# Designing a minibinder for virulence-associated protein D

The target is virulence-associated protein D from Phascolarctobacterium.

Target sequence: MKLPSLQSAYAIILDFDKTNLSLPYDEALSNIRNVIVQFQFKPLTNNVYVCTSSKNQLALLYMLVQELSNITWLRSSLVTLKAFKIDNISDFTDIIKGK

Starting binder sequence: HLTPAERAYERRLLKEMQEIHVELEAKLGELQAMKSGFDVEMQIAATKEMIRDVKGEIRDVKALL

The predicted pose of the binder on its target:
């Protein structure tokens, strides 16, 4: 059994222009997420996906980027695709909302 | 121990990682030749970390082969 690593994880911000799509938004989002899951990335929040693999995260990131480059509608709609590392996440939502 | 199919997959993954390593070293050289600035220094630090990670991934795969 693989134990998940909590030290750090690679993540991406993938932002595309809803007003410049050649297909319905929900279909576009589904297409992207179907590809993303193949490389062990999961949605973290809006437009942010985090790698959950215990190993080879950088290789998975590069393979994901390569596969995304094959999506023709994304080339014209892409606003930004950036990668970063997450060391930890703190959730301050309840402090603002008051529980 | 790896099956023949698993070994073939790991060898292909190793080749991909080695290519990624080469690309990252080239990117680092380009960044280090640019004017210093916050954005450039952030990219340098990030690229150095990615080089460290891919070297570790290469080492791990080689240990399986």
């Amino acid at each position: 059994m693989k134990l998940p690593s909590l030290q750090s994880a690679y993540a991406i911000i993938l932002d595309f222009d809803k007003t410049n799509l050649s297909l319905p938004y929900d279909e576009a989002l589904s297409n992207i997420r179907n590809v993303i899951v193949q490389f062990q990335f999961k949605p973290l929040t809006n437009n942010v996906y985090v790698c959950t693999s215990s190993k080879n995260q950088l290789a998975l990131l590069y393979m994901l980027v390569q596969e995304l480059s094959n999506i023709t509608w994304l080339r014209s709609s892409l606003v930004t695709l950036k990668a970063f590392k997450i060391d930890n996440i703190s959730d301050f939502t309840d402090i603002i909302k008051g529980k | 121990h790896l099956t023949p199919a698993e070994r073939a997959y790991e060898r292909r993954l190793l080749k991909e990682m080695q290519e990624i390593h080469v690309e990252l070293e080239a990117k680092l050289g380009e960044l280090q030749a640019m004017k210093s600035g916050f954005d450039v220094e952030m990219q340098i630090a990030a690229t150095k970390e990615m080089i460290r990670d891919v070297k570790g991934e290469i080492r791990d795969v080689k240990a399986l082969l």

All structures here are predicted, and the effect of each mutation is judged from the computed interface rather than measured.

1. Q: What happens with tryptophan in place of both Met17 and Ile20, on the binder's first helix? A: Predicted affinity is far lower, so the starting design remains the parent sequence, the best so far and the basis for the next round. Met17 normally rests against target Asn56 and Ala59, and Ile20 against target Tyr62. The variant has no reliable binding position, perhaps because two bulky rings cannot fit there.

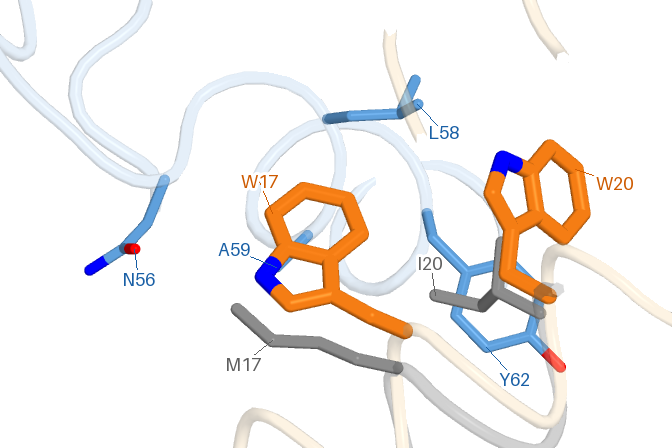
Tryptophan in place of Met17 and Ile20, with old side chains in gray, new ones in orange, and target Asn56, Leu58, Ala59 and Tyr62 in blue. Each close-up shows one of several predicted models, with close polar atoms joined by dashes; only those that persist from model to model count as bonds in the text.

2. Q: How does threonine fare in place of Asp53, on the binder's second helix? A: It is strongly disfavored by the calculation. Asp53 lies against target Tyr10, hydrogen-bonds to it and forms a salt bridge with target Lys85. Threonine has a hydroxyl but no negative charge, which may be why the binder no longer docks convincingly.

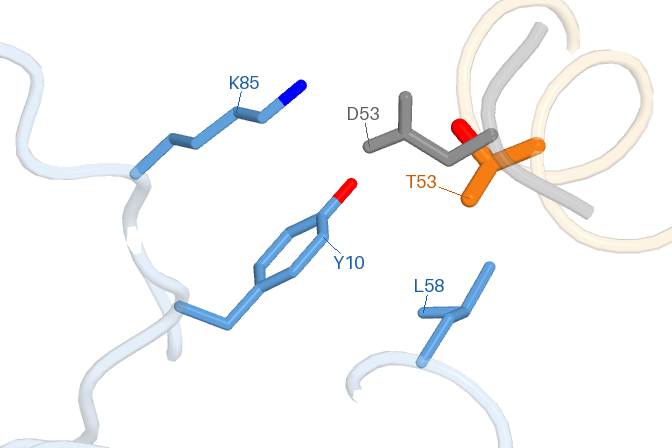
Threonine in place of Asp53, with target Tyr10, Leu58 and Lys85.

3. Q: What about methionine in place of the binder's Asp53? A: The result is a large predicted loss, with no clear binding mode. Methionine could in principle lie against the ring of target Tyr10, but it is a poor hydrogen-bond partner and cannot pair with the charge of target Lys85.

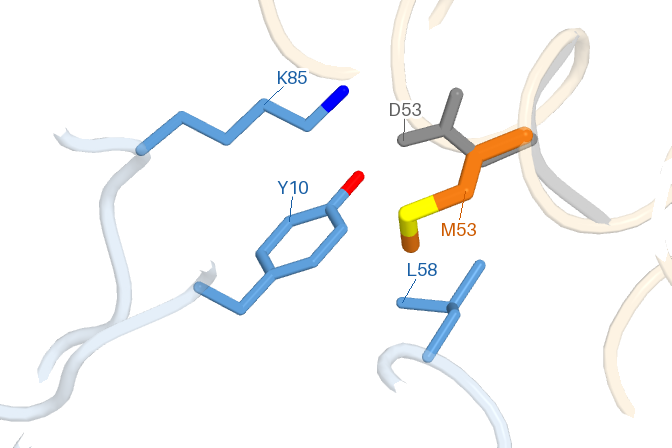
Methionine in place of Asp53, overlaid on the parent's pose beside target Tyr10, Leu58 and Lys85.

4. Q: What if the binder carries tyrosine in place of Leu13 along with threonine in place of Asp53? A: The pair is predicted to destabilize the complex greatly. Leu13, on the first helix, only grazes target Asn56, Ala59 and Met63, and the variant's contacts are uncertain. Threonine alone already brings a large predicted loss, so we learn only that tyrosine does not rescue it.

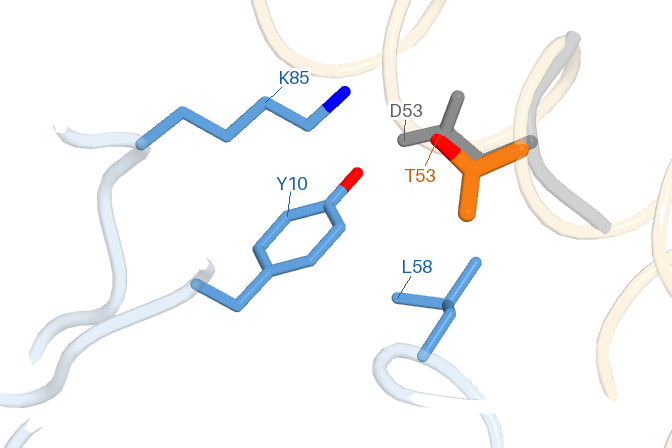
Threonine in place of Asp53, overlaid on the parent's pose near target Tyr10, Leu58 and Lys85.

5. Q: What does aspartate do in place of Glu57, on the binder's second helix? A: It is predicted to be neutral and is not kept. Glu57 leans on target Asn56 and Leu58 and hydrogen-bonds to the backbone of Gln57, Leu58 and Ala59, whereas the shorter aspartate just brushes Asn56 and Gln57. Binder Ile20 gains contact with target Ala59, while binder Met17, Asp53 and Val54 lose some packing. The contacts do not explain why so little changes overall.

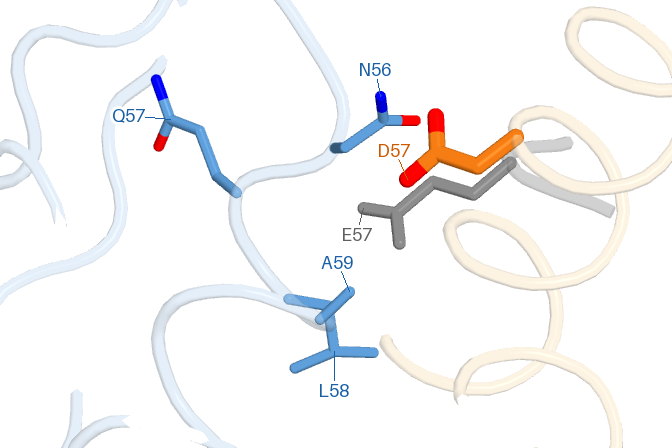
Aspartate in place of Glu57, with target Asn56, Gln57, Leu58 and Ala59.

6. Q: How does the binder respond to phenylalanine in place of Leu13 and glycine in place of Glu23? A: Its predicted affinity is lower. Both original residues make only light contact, Leu13 around target Ala59 and Glu23 at target Tyr62, yet the variant cannot be placed reliably. The ring may crowd the target, or glycine may loosen the first helix.

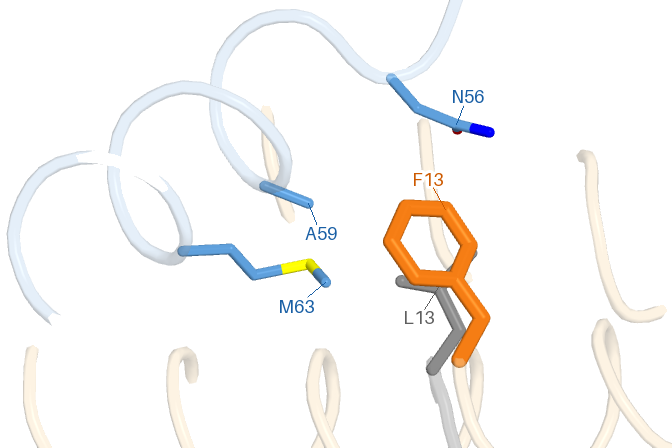
Phenylalanine in place of Leu13, with target Asn56, Ala59 and Met63.

7. Q: What follows from alanine in place of Leu24 and lysine in place of Glu49, one on each binder helix? A: The combination is predicted to be highly deleterious, and its docking is unresolved. Leu24 skims target Leu58 and Tyr62, while Glu49 forms a salt bridge with target Lys85. Repulsion between the lysines is a plausible cause, though the smaller side chain at position 24 may contribute.

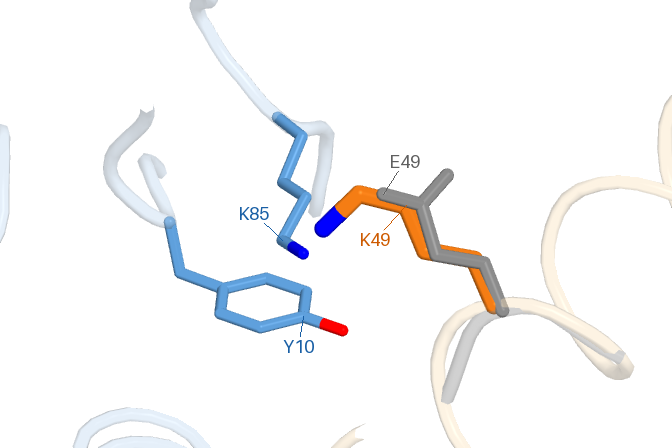
Lysine in place of Glu49, overlaid on the parent's pose beside target Tyr10 and Lys85.

8. Q: And with phenylalanine in place of the binder's Leu24 and alanine in place of its Asp53? A: Predicted affinity is much lower, and no dependable pose emerges. Alanine can make neither the hydrogen bond to target Tyr10 nor the salt bridge to target Lys85. That fits the earlier rounds at position 53, although the ring introduced near target Leu58 and Tyr62 is not tested separately.

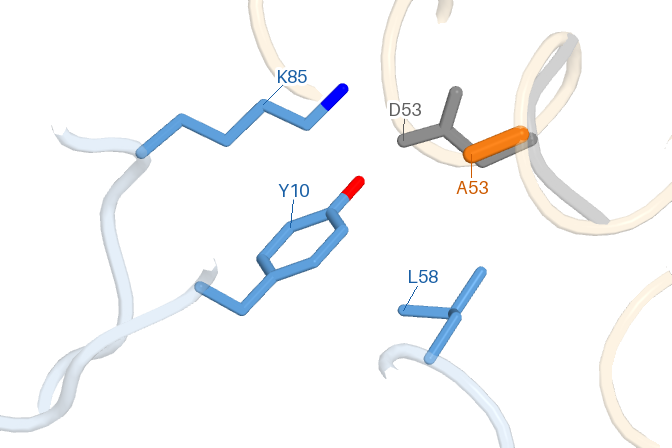
Alanine in place of Asp53, overlaid on the parent's pose with target Tyr10, Leu58 and Lys85.

9. Q: What is the effect of tyrosine in place of Glu49 and tryptophan in place of Glu57 in the binder? A: The calculation strongly disfavors them and leaves the binder's position in doubt. Aromatic rings replace the carboxylates that meet target Lys85 and the target backbone from Gln57 to Ala59. Since aspartate is tolerated at position 57, added bulk or lost charge may matter more than those backbone hydrogen bonds.

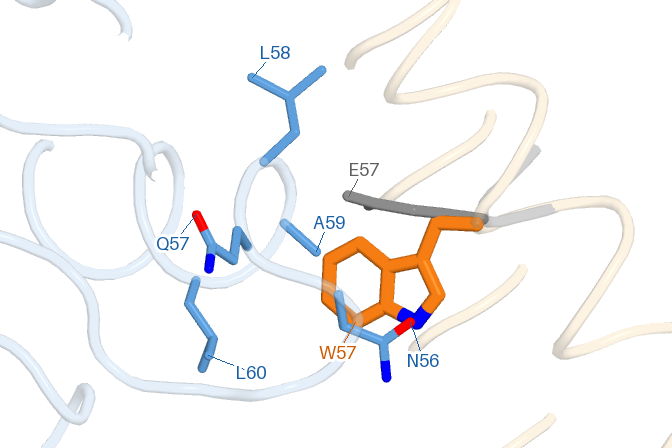
Tryptophan in place of Glu57, overlaid on the parent's pose beside target Asn56 through Leu60.

10. Q: How does glycine fare in place of Val22, on the binder's first helix? A: Predicted affinity is essentially unchanged, and the parent sequence keeps valine. Neither residue makes lasting contact with the target, which probably explains the tolerance. Elsewhere, binder Leu13 settles against target Met63 without evident benefit.

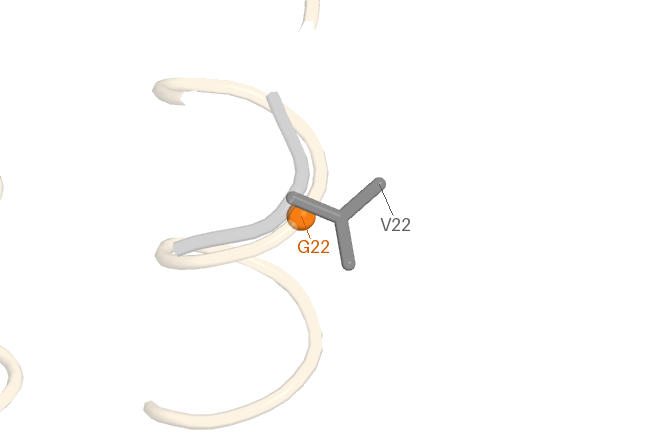
Glycine in place of Val22, with no target residue near enough to draw.

11. Q: What if phenylalanine in place of the binder's Leu13 is paired with lysine in place of its Glu49? A: This is a predicted loss, with no well-defined complex. A ring replaces the leucine that grazes target Asn56, Ala59 and Met63, and a positive charge replaces a partner of target Lys85. Each mutation appears in an earlier disfavored pair, but neither is tested alone.

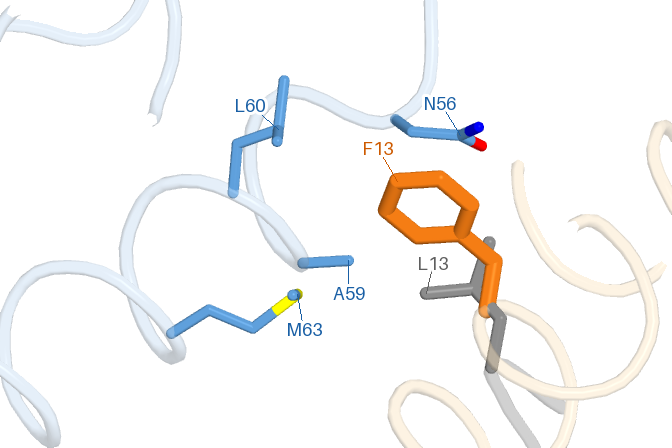
Phenylalanine in place of Leu13, with target Asn56, Ala59, Leu60 and Met63.

12. Q: What happens with alanine in place of Glu16 and valine in place of Glu23, both on the binder's first helix? A: Predicted affinity is far higher, and this variant becomes the parent sequence. Glu16 has no consistent contact, whereas Ala16 nestles against target Ala59 and Met63. Val23, like the glutamate before it, only brushes target Tyr62. Binder Arg12 now reaches target Met63, and binder Glu19 lies against target Tyr62 and hydrogen-bonds to Gln66. A small nonpolar residue at position 16 may let the helix sit snugly on this hydrophobic patch, but the two mutations share the credit.

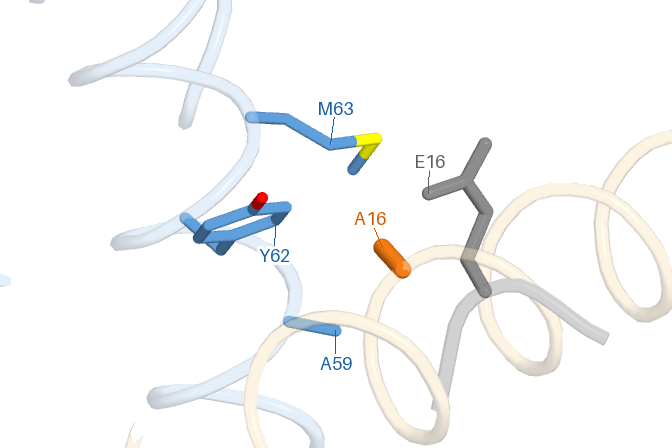
Alanine in place of Glu16, with target Ala59, Tyr62 and Met63.

13. Q: How does this parent sequence respond to glutamate in place of Ile20 and aspartate in place of Glu49? A: It suffers a large predicted loss, and the new contacts cannot be assigned. Glutamate puts a charge where isoleucine meets the ring of target Tyr62, while aspartate shortens the reach toward target Lys85. Either could be responsible.

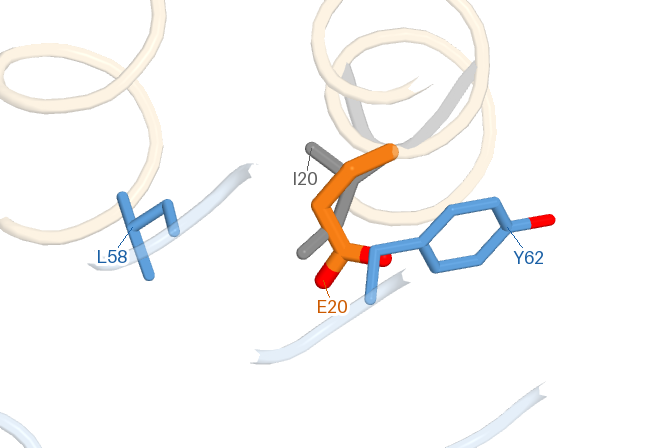
Glutamate in place of Ile20, overlaid on the parent's pose beside target Leu58 and Tyr62.

14. Q: What about methionine in place of the binder's Ala16, with valine in place of its Glu57? A: Together they are predicted to destabilize the complex severely, leaving no trustworthy pose. Methionine may be too long for the space alanine fills against target Ala59 and Met63. Valine, for its part, lacks both the charge of glutamate and a side chain able to hydrogen-bond to the target backbone.

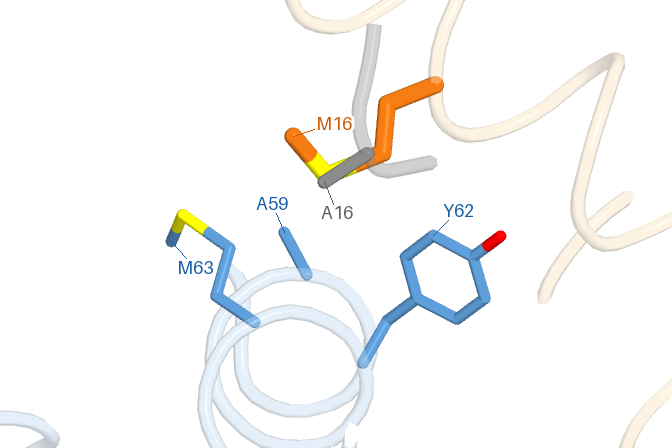
Methionine in place of Ala16, with target Ala59, Tyr62 and Met63.

15. Q: What comes of glutamine in place of Leu13 and isoleucine in place of Val23 in the binder? A: The pair is disfavored by the calculation. Gln13 keeps leucine's light contact with target Asn56, Ala59, Leu60 and Met63, and Ile23 sits more firmly on target Tyr62. However, binder Arg12 loses its packing with target Met63, and hydrogen bonds disappear from binder Glu19 to target Gln66 and from binder Glu57 to the backbone of target Leu58. These losses may outweigh the local gain.

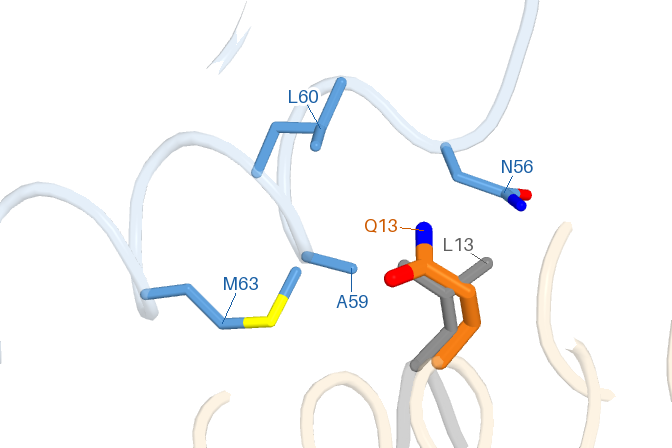
Glutamine in place of Leu13, with target Asn56, Ala59, Leu60 and Met63.

16. Q: How does arginine fare in place of both Glu49 and Met50, on the binder's second helix? A: Predicted affinity is far lower, and the binding mode becomes uncertain. Glu49 pairs with target Lys85, and Met50 lies against target Tyr10 and Leu58. Two positive side chains probably suit neither that lysine nor the nonpolar surface beside it.

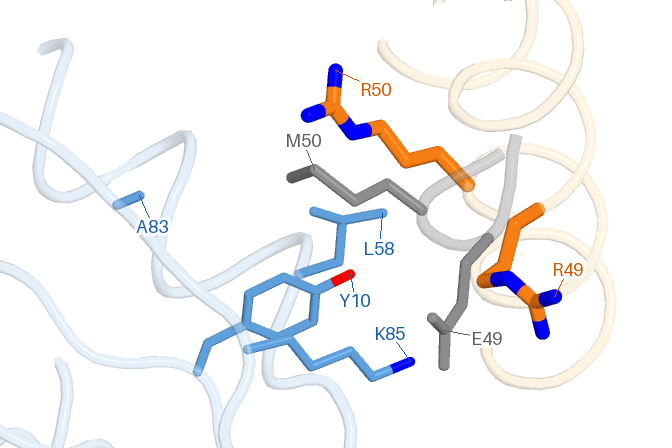
Arginine in place of Glu49 and Met50, with target Tyr10, Leu58, Ala83 and Lys85.

17. Q: What if the binder has isoleucine in place of Leu13 and leucine in place of Glu19? A: The change is predicted to be deleterious. Ile13 presses more closely on target Asn56 and Ala59, while Leu19 keeps contact with target Tyr62 but cannot hydrogen-bond to Gln66. Binder Glu10 gains a salt bridge with target Lys55. Target Leu58 trades binder Met50 and Val54 for Met17 and Ile20, and binder Asp53 loses its packing against target Tyr10, suggesting that the first helix gains at the second's expense.

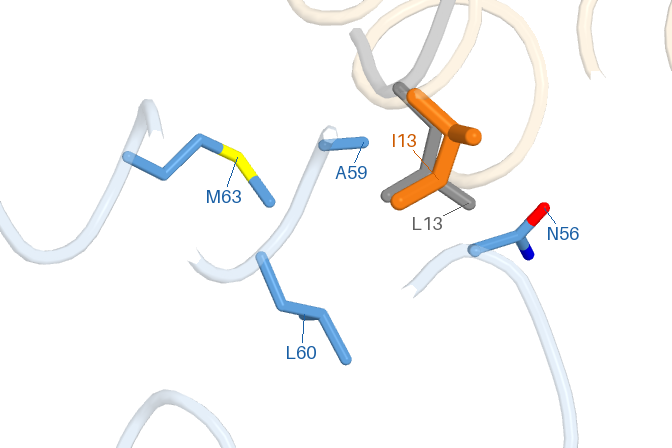
Isoleucine in place of Leu13, with target Asn56, Ala59, Leu60 and Met63.

18. Q: What does glutamate do in place of the binder's Asp53? A: It brings a large predicted loss. Glu53 retains the hydrogen bond to target Tyr10 and the salt bridge to target Lys85, but no longer lies against the tyrosine. Binder Val54 loses its packing with target Leu58, and binder Glu57 its backbone hydrogen bonds with target Gln57 and Leu58. The extra methylene seems to nudge the second helix out of position.

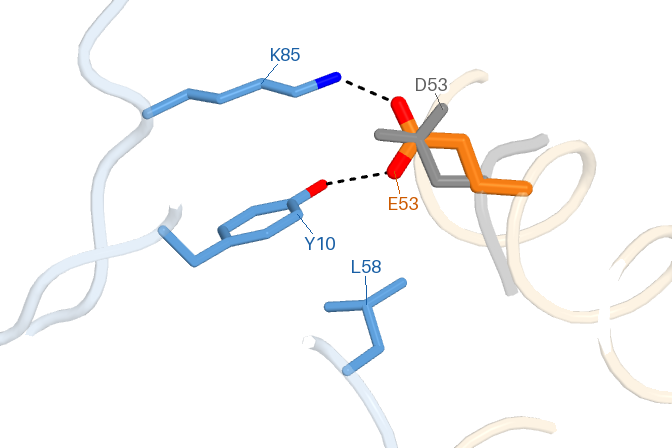
Glutamate in place of Asp53, with target Tyr10, Leu58 and Lys85.

19. Q: What is the effect of leucine in place of the binder's Ile20? A: It is predicted to be beneficial and joins the parent sequence. Isoleucine rests on target Tyr62, whereas leucine reaches both Tyr62 and Leu58, and binder Leu13 now sits against target Ala59. Moving the branch farther from the backbone probably fits this nonpolar surface better, and leucine also tends to favor helices.

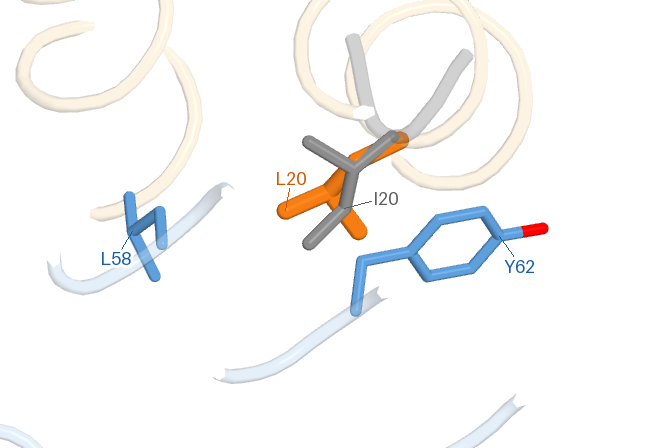
Leucine in place of Ile20, with target Leu58 and Tyr62.

The best design overall comes from round 19 and has far higher predicted affinity than the start. It carries alanine in place of Glu16, leucine in place of Ile20 and valine in place of Glu23.

Final binder sequence: HLTPAERAYERRLLKAMQELHVVLEAKLGELQAMKSGFDVEMQIAATKEMIRDVKGEIRDVKALL

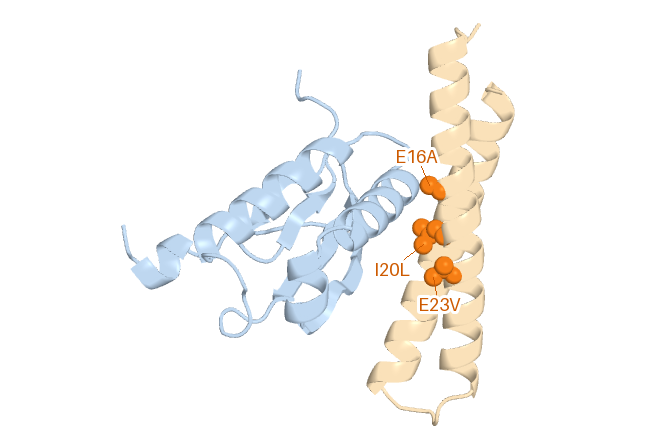
The final complex, with the target in pale blue, the binder in pale orange and the side chains that differ from the start as orange spheres.

The predictions favor a first helix that presents a compact, mostly nonpolar face to target Leu58, Ala59, Tyr62 and Met63. That means a small residue at binder position 16 and leucine at 20, supported by Arg12, Leu13, Met17 and Val23, with Glu19 offering a hydrogen bond to target Gln66. Of these preferences, only leucine at 20 is isolated by a single mutation.

On the second helix, they favor aspartate at position 53, where both charge and length appear to matter for meeting target Tyr10 and Lys85. Around it, binder Glu49 also pairs with Lys85, nonpolar Met50 and Val54 cover target Leu58, and position 57 takes glutamate or, at least in the starting design, aspartate. The calculation disfavors every replacement tried for Asp53. On the less certain evidence of paired mutations, it also argues against aromatic bulk at binder positions 13, 17, 20 and 57, a long side chain at 16, a charge at 20, and positive residues facing target Lys85.